How does a small protein grip a surface where charged side chains lie right beside nonpolar ones? This site on a PAS domain-containing protein from Oceanibaculum mixes arginines and glutamates with proline, tryptophan, leucine and an exposed strand edge. A binder has to cover the greasy parts while compensating any polar group it takes out of water. All structures and outcomes here are computed predictions, and experiments might show something different.

The target sequence: MEDDGYIPHEDVELDTEVRLESPRLILLHDLWRGKCRDGHLPARRDFDPPEMKEVLGAIFLTEYVPELDDFRYTLIGTEIVKWVGVDNTGRLVGELFGEHGRSFYRLVRTSGKPARIHGTVHWRDKRHVRFELLALPLADDGVTVDRIMGATIYWLESFA

The starting minibinder, 76 residues long: MDLLDYYDEEEAKEIIEEALKYLEKYYFNIEEDFGGKPKKVYVTKFGDKLYLWLYFKNGIEVRINLEKLLKAIKEL

Folding the sequences together gives this model.
Amino acid sequence: MEDDGYIPHEDVELDTEVRLESPRLILLHDLWRGKCRDGHLPARRDFDPPEMKEVLGAIFLTEYVPELDDFRYTLIGTEIVKWVGVDNTGRLVGELFGEHGRSFYRLVRTSGKPARIHGTVHWRDKRHVRFELLALPLADDGVTVDRIMGATIYWLESFA
Amino acid sequence: MDLLDYYDEEEAKEIIEEALKYLEKYYFNIEEDFGGKPKKVYVTKFGDKLYLWLYFKNGIEVRINLEKLLKAIKEL
């Protein structure tokens, strides 16, 4: 049996093919890919705020916490805070989202590859809010994933 | 991708105006709910469908099936 450690959640779909819907996530994914050189992952320092400006408000950053095999948010963009209603910077993924969330970030860390999750939440009786999260591995030494950077985009789906 | 990669300026303006009218017809006040007109507009293809994305100043995004929007424009 393959044991990737990912634990599914009913309202969240994993996509390791990273077929992105959001144009701002496509931009971020392309930026990250362009910074992968000679088979090495990019470091946090390789990203400048000006080149990320269109997605910056949706950016999040986590650091790996080896003692817990978990991830701590070190930056959460203002768009995410607006949609969630609280700024969870400083908190652990496992505290916030349980094993499903922690196992997703572990999948990204162990694979060294981007991954996507997406799903639906309700905002108003007649409208659906969709979310799409792209997680990108970062490594200061180019190899050992020590941070996960990503973005979460929320949108109102109108007359699909 | 920019809307102008798919449509000329006059067509793009019409599409955006109709999208905003559509949103107002169906439960939204553009100023109160979104802070005004969108600051950026995108077109994406996902599967065999085209989507219009409106990214507003207050950080809210709306996605609209572009083909359905264009059909609605023709019926007006």

At the outset, the binder's third strand pairs with the target's, as E61 and R63 hydrogen-bond through their backbones to the target's L156–S158 stretch. Binder F46 and W53 cover target R19 to P23, while binder K40, Y42 and Y55 face the charged target residues R24, E54 and E79. Each design is built on the running best, initially this one, and compared with it.

What does F28M/V62M do to the binder?

It comes out about level in the prediction. M28 lies against target R127 and L156 as the loop phenylalanine does, and M62, on the third strand, still meets L156. Flexible nonpolar side chains seem adequate here.

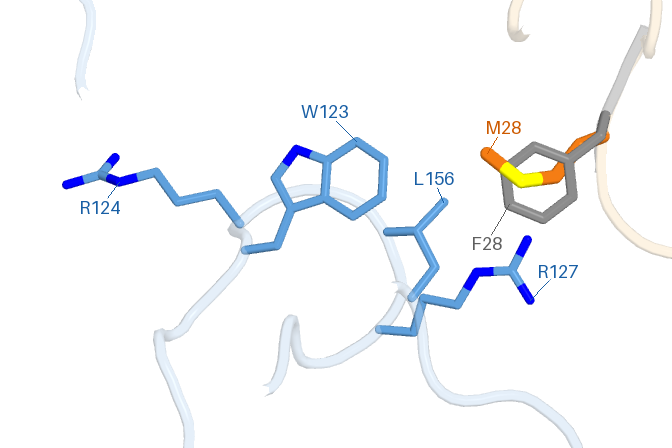
F28M near target R127 and L156, with the old side chain gray, the new one orange and target residues blue. Throughout, dashed lines are the polar contacts of just the one model drawn; the text follows the consensus of the predictions, so the two can differ.

How does Y42F/Y55L fare?

It is a far poorer predicted binder. On the first strand, position 42 loses its hydrogen bond to target E54 and only grazes target P23. On the second, leucine gives up the tyrosine's hydrogen bonds to target R24 and E79. The salt bridge from binder K40 to E54 also disappears. Depriving these charges of partners probably explains the drop, though the pair cannot apportion blame.

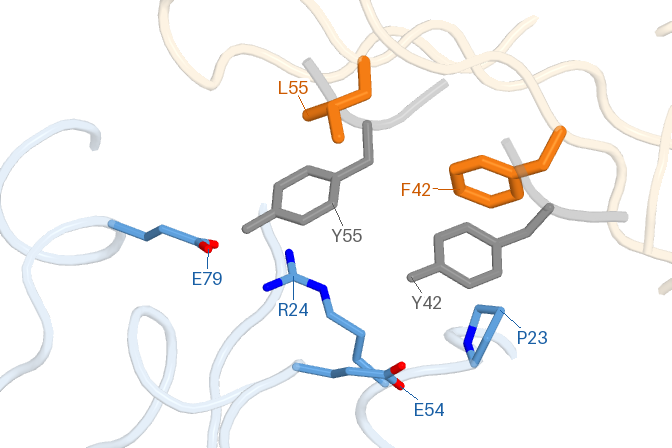
Y42F/Y55L with target P23, R24, E54 and E79.

What about Y22Q, in the binder's first helix?

Predicted binding hardly changes. Glutamine rests on target F159 in the tyrosine's place, so this contact apparently needs no aromatic ring from the binder.

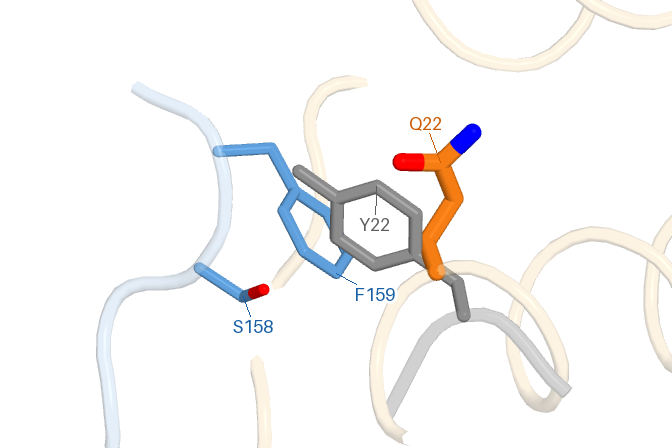
Y22Q beside target S158 and F159.

What follows from K40E/K68P?

The calculation strongly disfavors it and finds no reliable placement for the binder. Originally, K40 forms a salt bridge with target E54, and K68, in the third helix, hydrogen-bonds to the backbone of target A160. Glutamate could repel E54 and proline could disrupt the helix; either or both may be responsible.

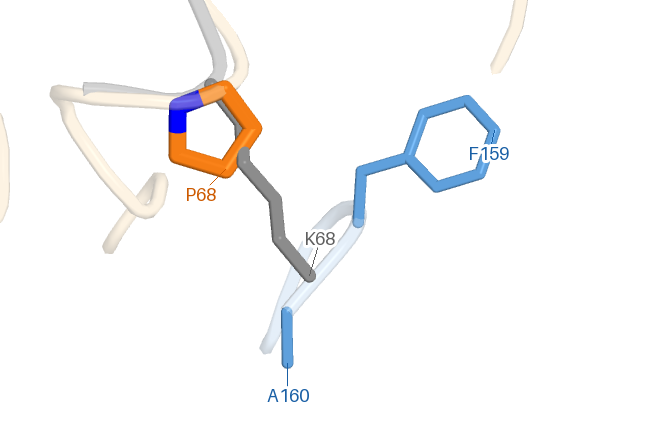
K68P laid onto the earlier design's pose, near target F159 and A160.

Where does F28W/D33H land?

About even with the running best, in the prediction. Tryptophan keeps none of the phenylalanine's hold on target R127 and L156, and position 33, in the second helix, has no lasting target contact before or after. The loop's packing appears dispensable in this setting.

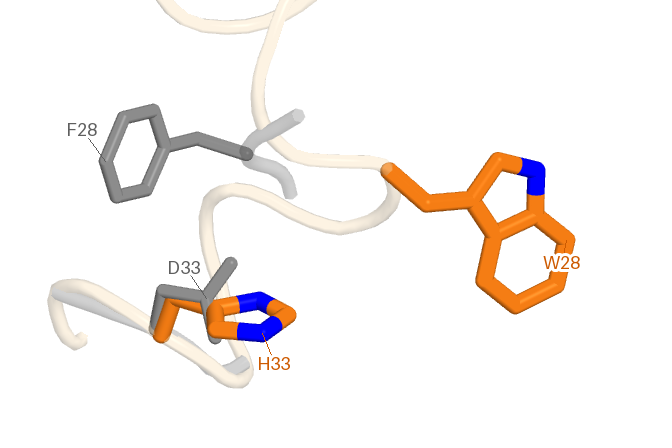
F28W/D33H, with the old binder laid onto the new pose and no target residue near enough to draw.

How does the first helix take Y26L?

The calculation is indifferent. The backbone hydrogen bond from Y26 to target R127 goes, and leucine merely brushes target S158, which suggests that the bond contributes little.

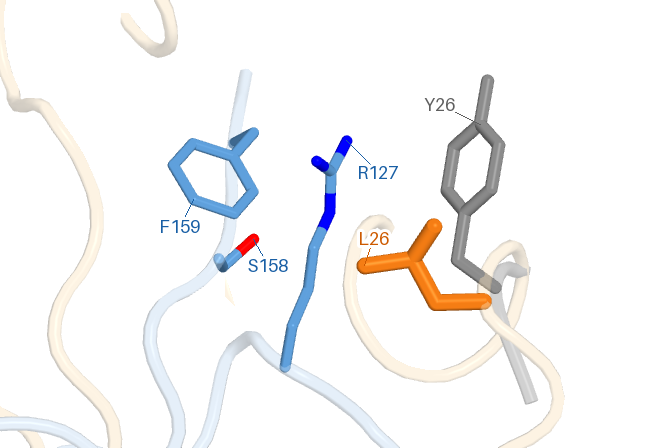
Y26L with target R127, S158 and F159.

What does Y42F do alone?

It is predicted to weaken binding greatly. The ring still sits on target P23, but no longer packs against target R24 or hydrogen-bonds to target E54. Since only a hydroxyl has been removed, that group seems central, probably both satisfying E54 and holding the ring in place.

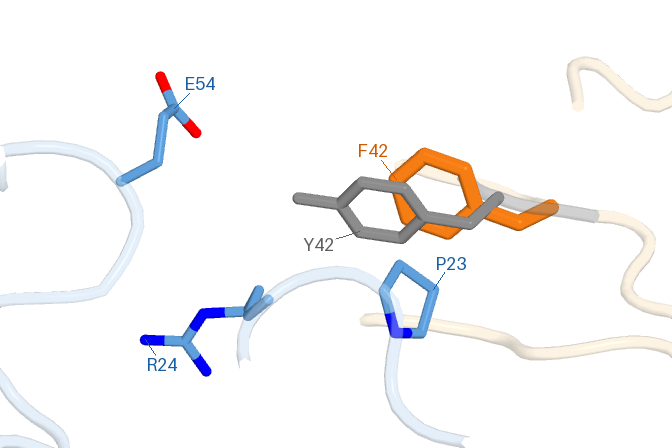
Y42F among target P23, R24 and E54.

And a negative charge, through Y26E?

It is neither a better nor a poorer predicted binder. Glutamate retains the backbone hydrogen bond to target R127 and adds a hydrogen bond to target S158. The new bond may be worth little more than the bonds to water it replaces.

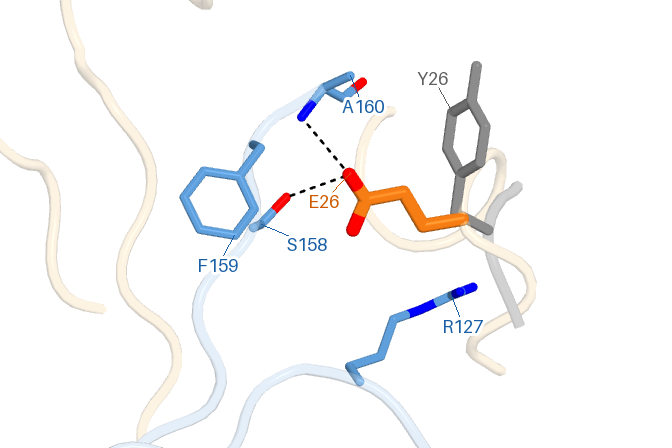
Y26E near target R127, S158, F159 and A160.

What is the effect of Y55F?

It comes out behind in the prediction. Phenylalanine stays against target R24 but cannot make the tyrosine's hydrogen bonds to R24 and target E79, and binder Y42 loses its bond to target E54 as well. The two tyrosines may belong to one polar network.

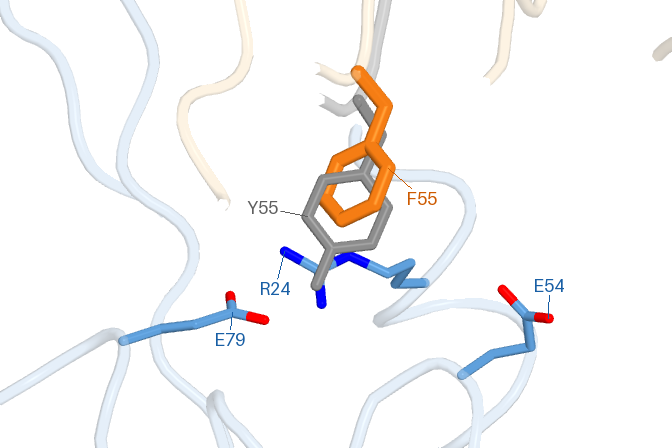
Y55F with target R24, E54 and E79.

How does V62I compare?

It is a better predicted binder and becomes the running best. Isoleucine contacts target L156 as valine does, while binder F34 loses touch with that leucine. Isoleucine keeps valine's strand-friendly branching and adds a carbon, so it may fit more snugly. The unbranched methionine, tried alongside F28M, brings no such gain.

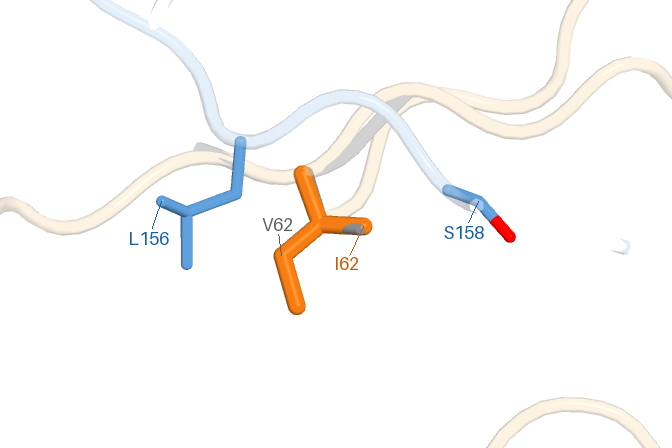
V62I beside target L156 and S158.

What happens with Y55E/R63Y?

This design falls far behind in the prediction, with no dependable bound arrangement. R63 normally forms salt bridges with target E21 and E157 and lies along target W155, and tyrosine lacks its charge. Y55E removes a hydrogen-bonding ring and would put an acid near target E79. Both are plausible causes.

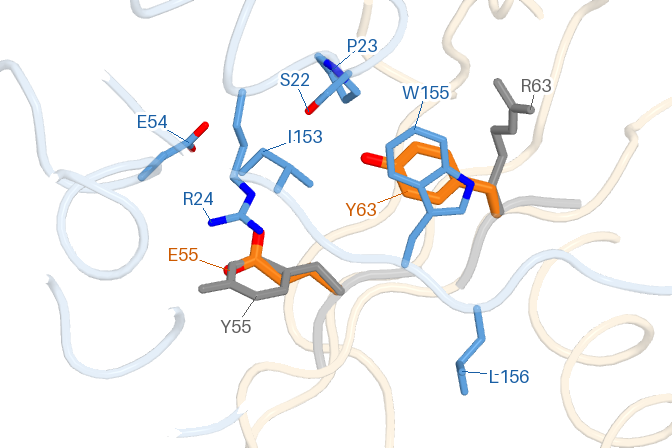
Y55E/R63Y laid onto the earlier design's pose, with target residues including R24, E54, W155 and L156.

What does Y27G/F28Y do in the loop after the first helix?

The calculation favors it, and both substitutions are carried forward. Glycine gives up the contact of Y27 with target F159, while Y28 reaches target R127 in addition to L156. Binder M1 also settles onto target P23 and I26. A more flexible loop may help, but neither substitution can be credited alone.

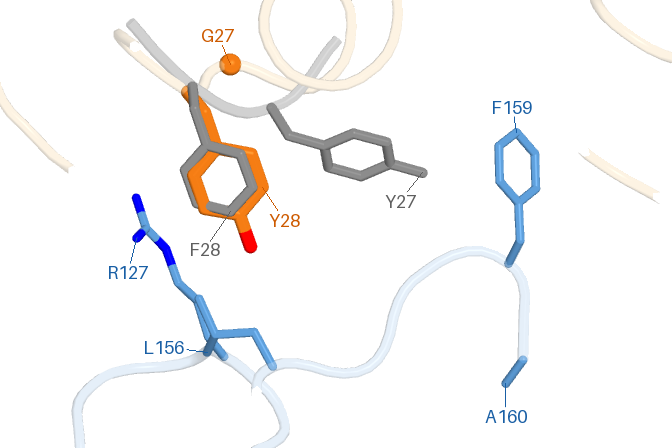
Y27G/F28Y near target R127, L156, F159 and A160.

How about I64M/E75S?

The pair is predicted to strengthen binding and joins the running best. On the third strand, position 64 trades packing against target F159 for a glancing touch on S158, and binder Y22 shifts from target F159 to A160. Position 75 has no persistent target contact in either form. These contacts do not explain the gain.

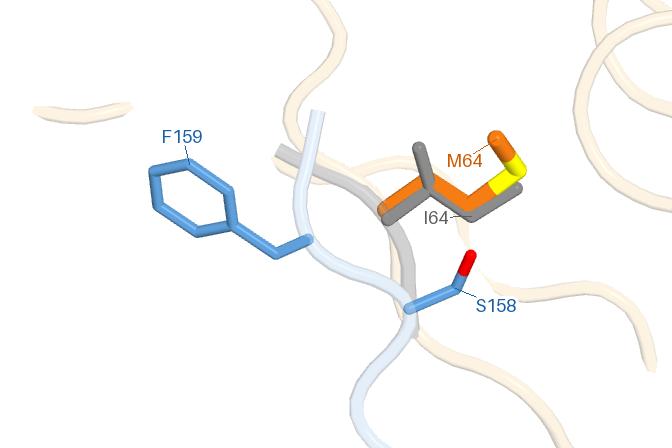
I64M beside target S158 and F159.

What comes of Y22Q/T44V?

The result is a much poorer predicted binder. Q22 lets go of target A160, while V44, on the first strand, touches target P23 just as threonine does. Binder Y42 and Y55 lose some packing, and binder E61 ends up near the like charge of target E79. Y22Q is neutral in the starting design, which casts suspicion on T44V.

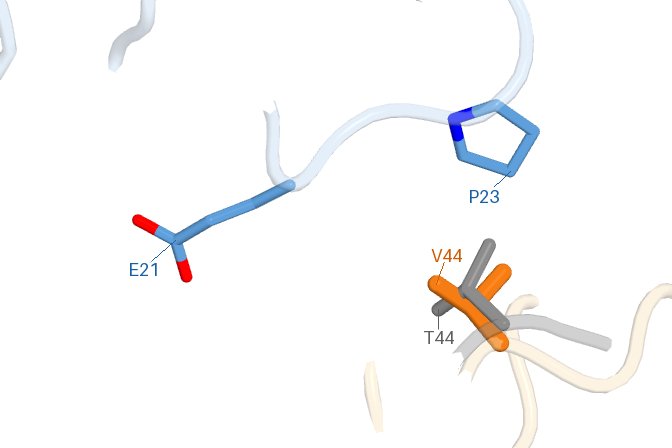
T44V, from the Y22Q/T44V design, with target E21 and P23.

And T44V by itself?

It is heavily disfavored by the calculation. The contact with target P23 survives, so the contacts offer no clear reason. Valine has nearly threonine's shape, with a methyl in place of the hydroxyl, implying that polarity matters at this spot.

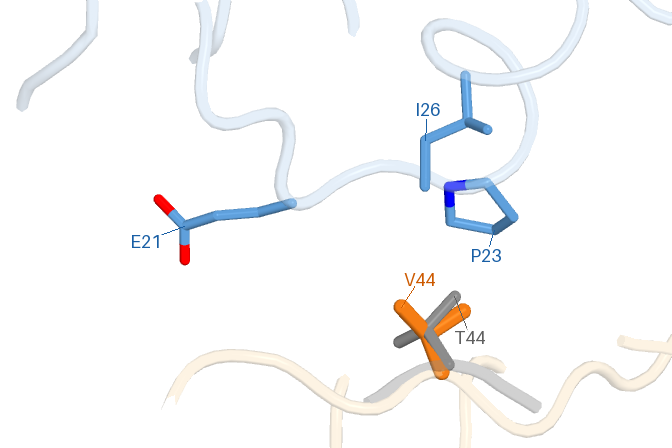
T44V alone, near target E21, P23 and I26.

What does Y26E do in the current running best?

Predicted binding again stays about the same. Here neither tyrosine nor glutamate keeps a stable contact with the target, consistent with a peripheral position.

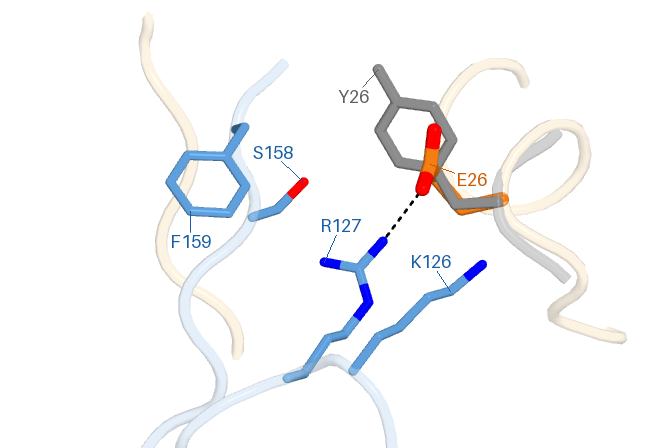
Y26E with target K126, R127, S158 and F159.

How does G59D, on the third strand, turn out?

It draws level in the prediction. Glycine only skims target E79 and W83, whereas aspartate forms a salt bridge with target K82 and presses against the negative E79. Attraction and repulsion may cancel.

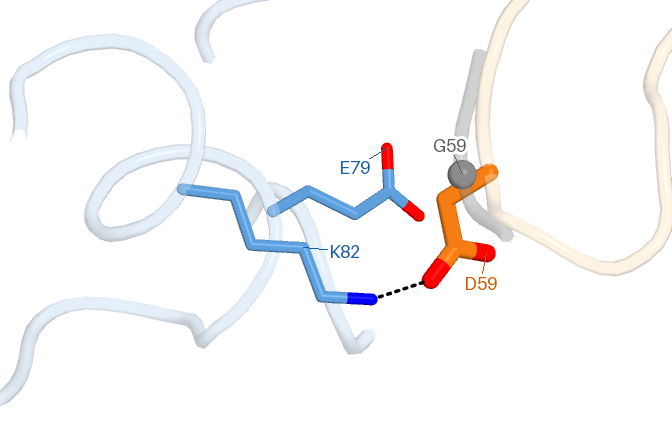
G59D beside target E79 and K82.

What is the verdict on L4K/T44V?

It is predicted to weaken binding. Loop position 4 has no sustained target contact either way, V44 remains on target P23, and binder E61 approaches target E79. The loss is smaller than with T44V alone, for no reason evident in the contacts.

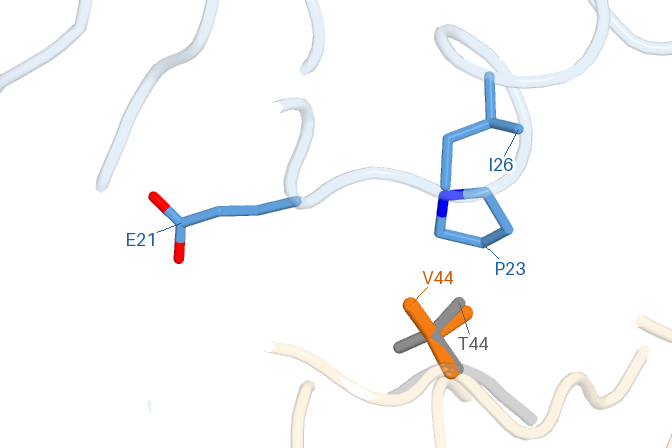
T44V, from the L4K/T44V design, with target E21, P23 and I26.

Where does Y26E/E61T stand?

The calculation shows no real preference. Position 26 stays clear of the target. T61 forfeits the salt bridge to target R24, but leans on target W155 and preserves the backbone pairing with L156. That pairing may matter more than the charge, or the new packing may compensate.

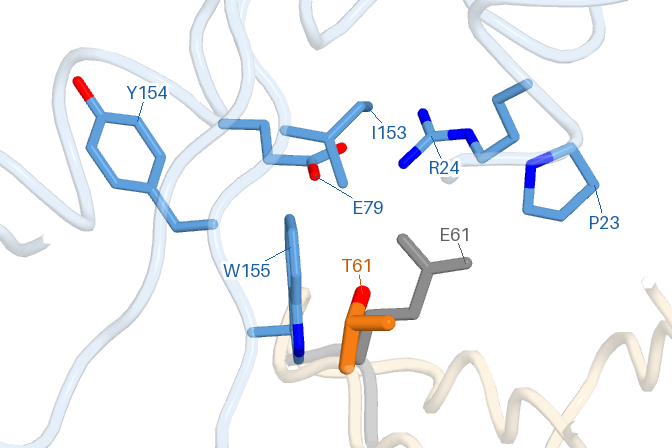
E61T near target R24, E79, Y154 and W155.

Which design is best overall?

The one carrying Y27G/F28Y/V62I/I64M/E75S, a far better predicted binder than the start, with a confidently modelled interface.

Its sequence: MDLLDYYDEEEAKEIIEEALKYLEKYGYNIEEDFGGKPKKVYVTKFGDKLYLWLYFKNGIEIRMNLEKLLKAIKSL

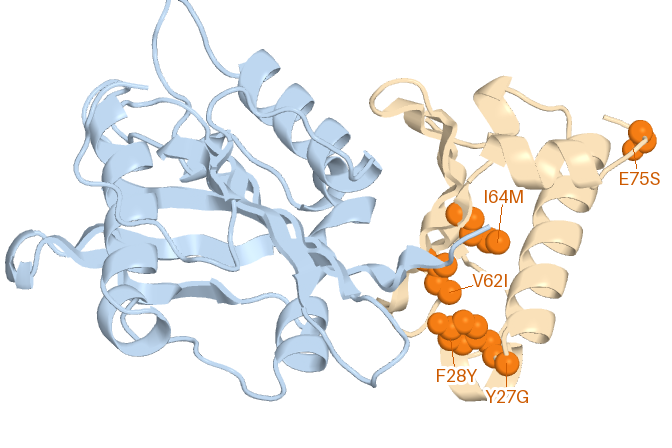
The final complex, with the target pale blue, the binder pale orange and the side chains that differ from the start as orange spheres.

So what does this target want from a binder?

The predictions favor a sheet that brings hydroxyl groups to the charged patch: Y42 for target E54, Y55 for target R24 and E79, and T44 beside target P23. They disfavor the nonpolar lookalike at each, most sharply at 42 and 44. Binder K40 and R63 complement the target's glutamates and look worth keeping, and proline at 68 is best avoided, although each of these is tested only in a pair. Binder F46 and W53 supply aromatic cover for target R19 to P23, but are never varied.

Along the target's strand, the predictions favor a design that keeps the backbone pairing through binder positions 61 and 63 and sets isoleucine at 62 against target L156. They also favor Y27G/F28Y and I64M/E75S, taken as pairs. Binder positions 22, 26 and 59 accept the alternatives tried, and the polar contacts added at 26 and 59 bring no predicted gain.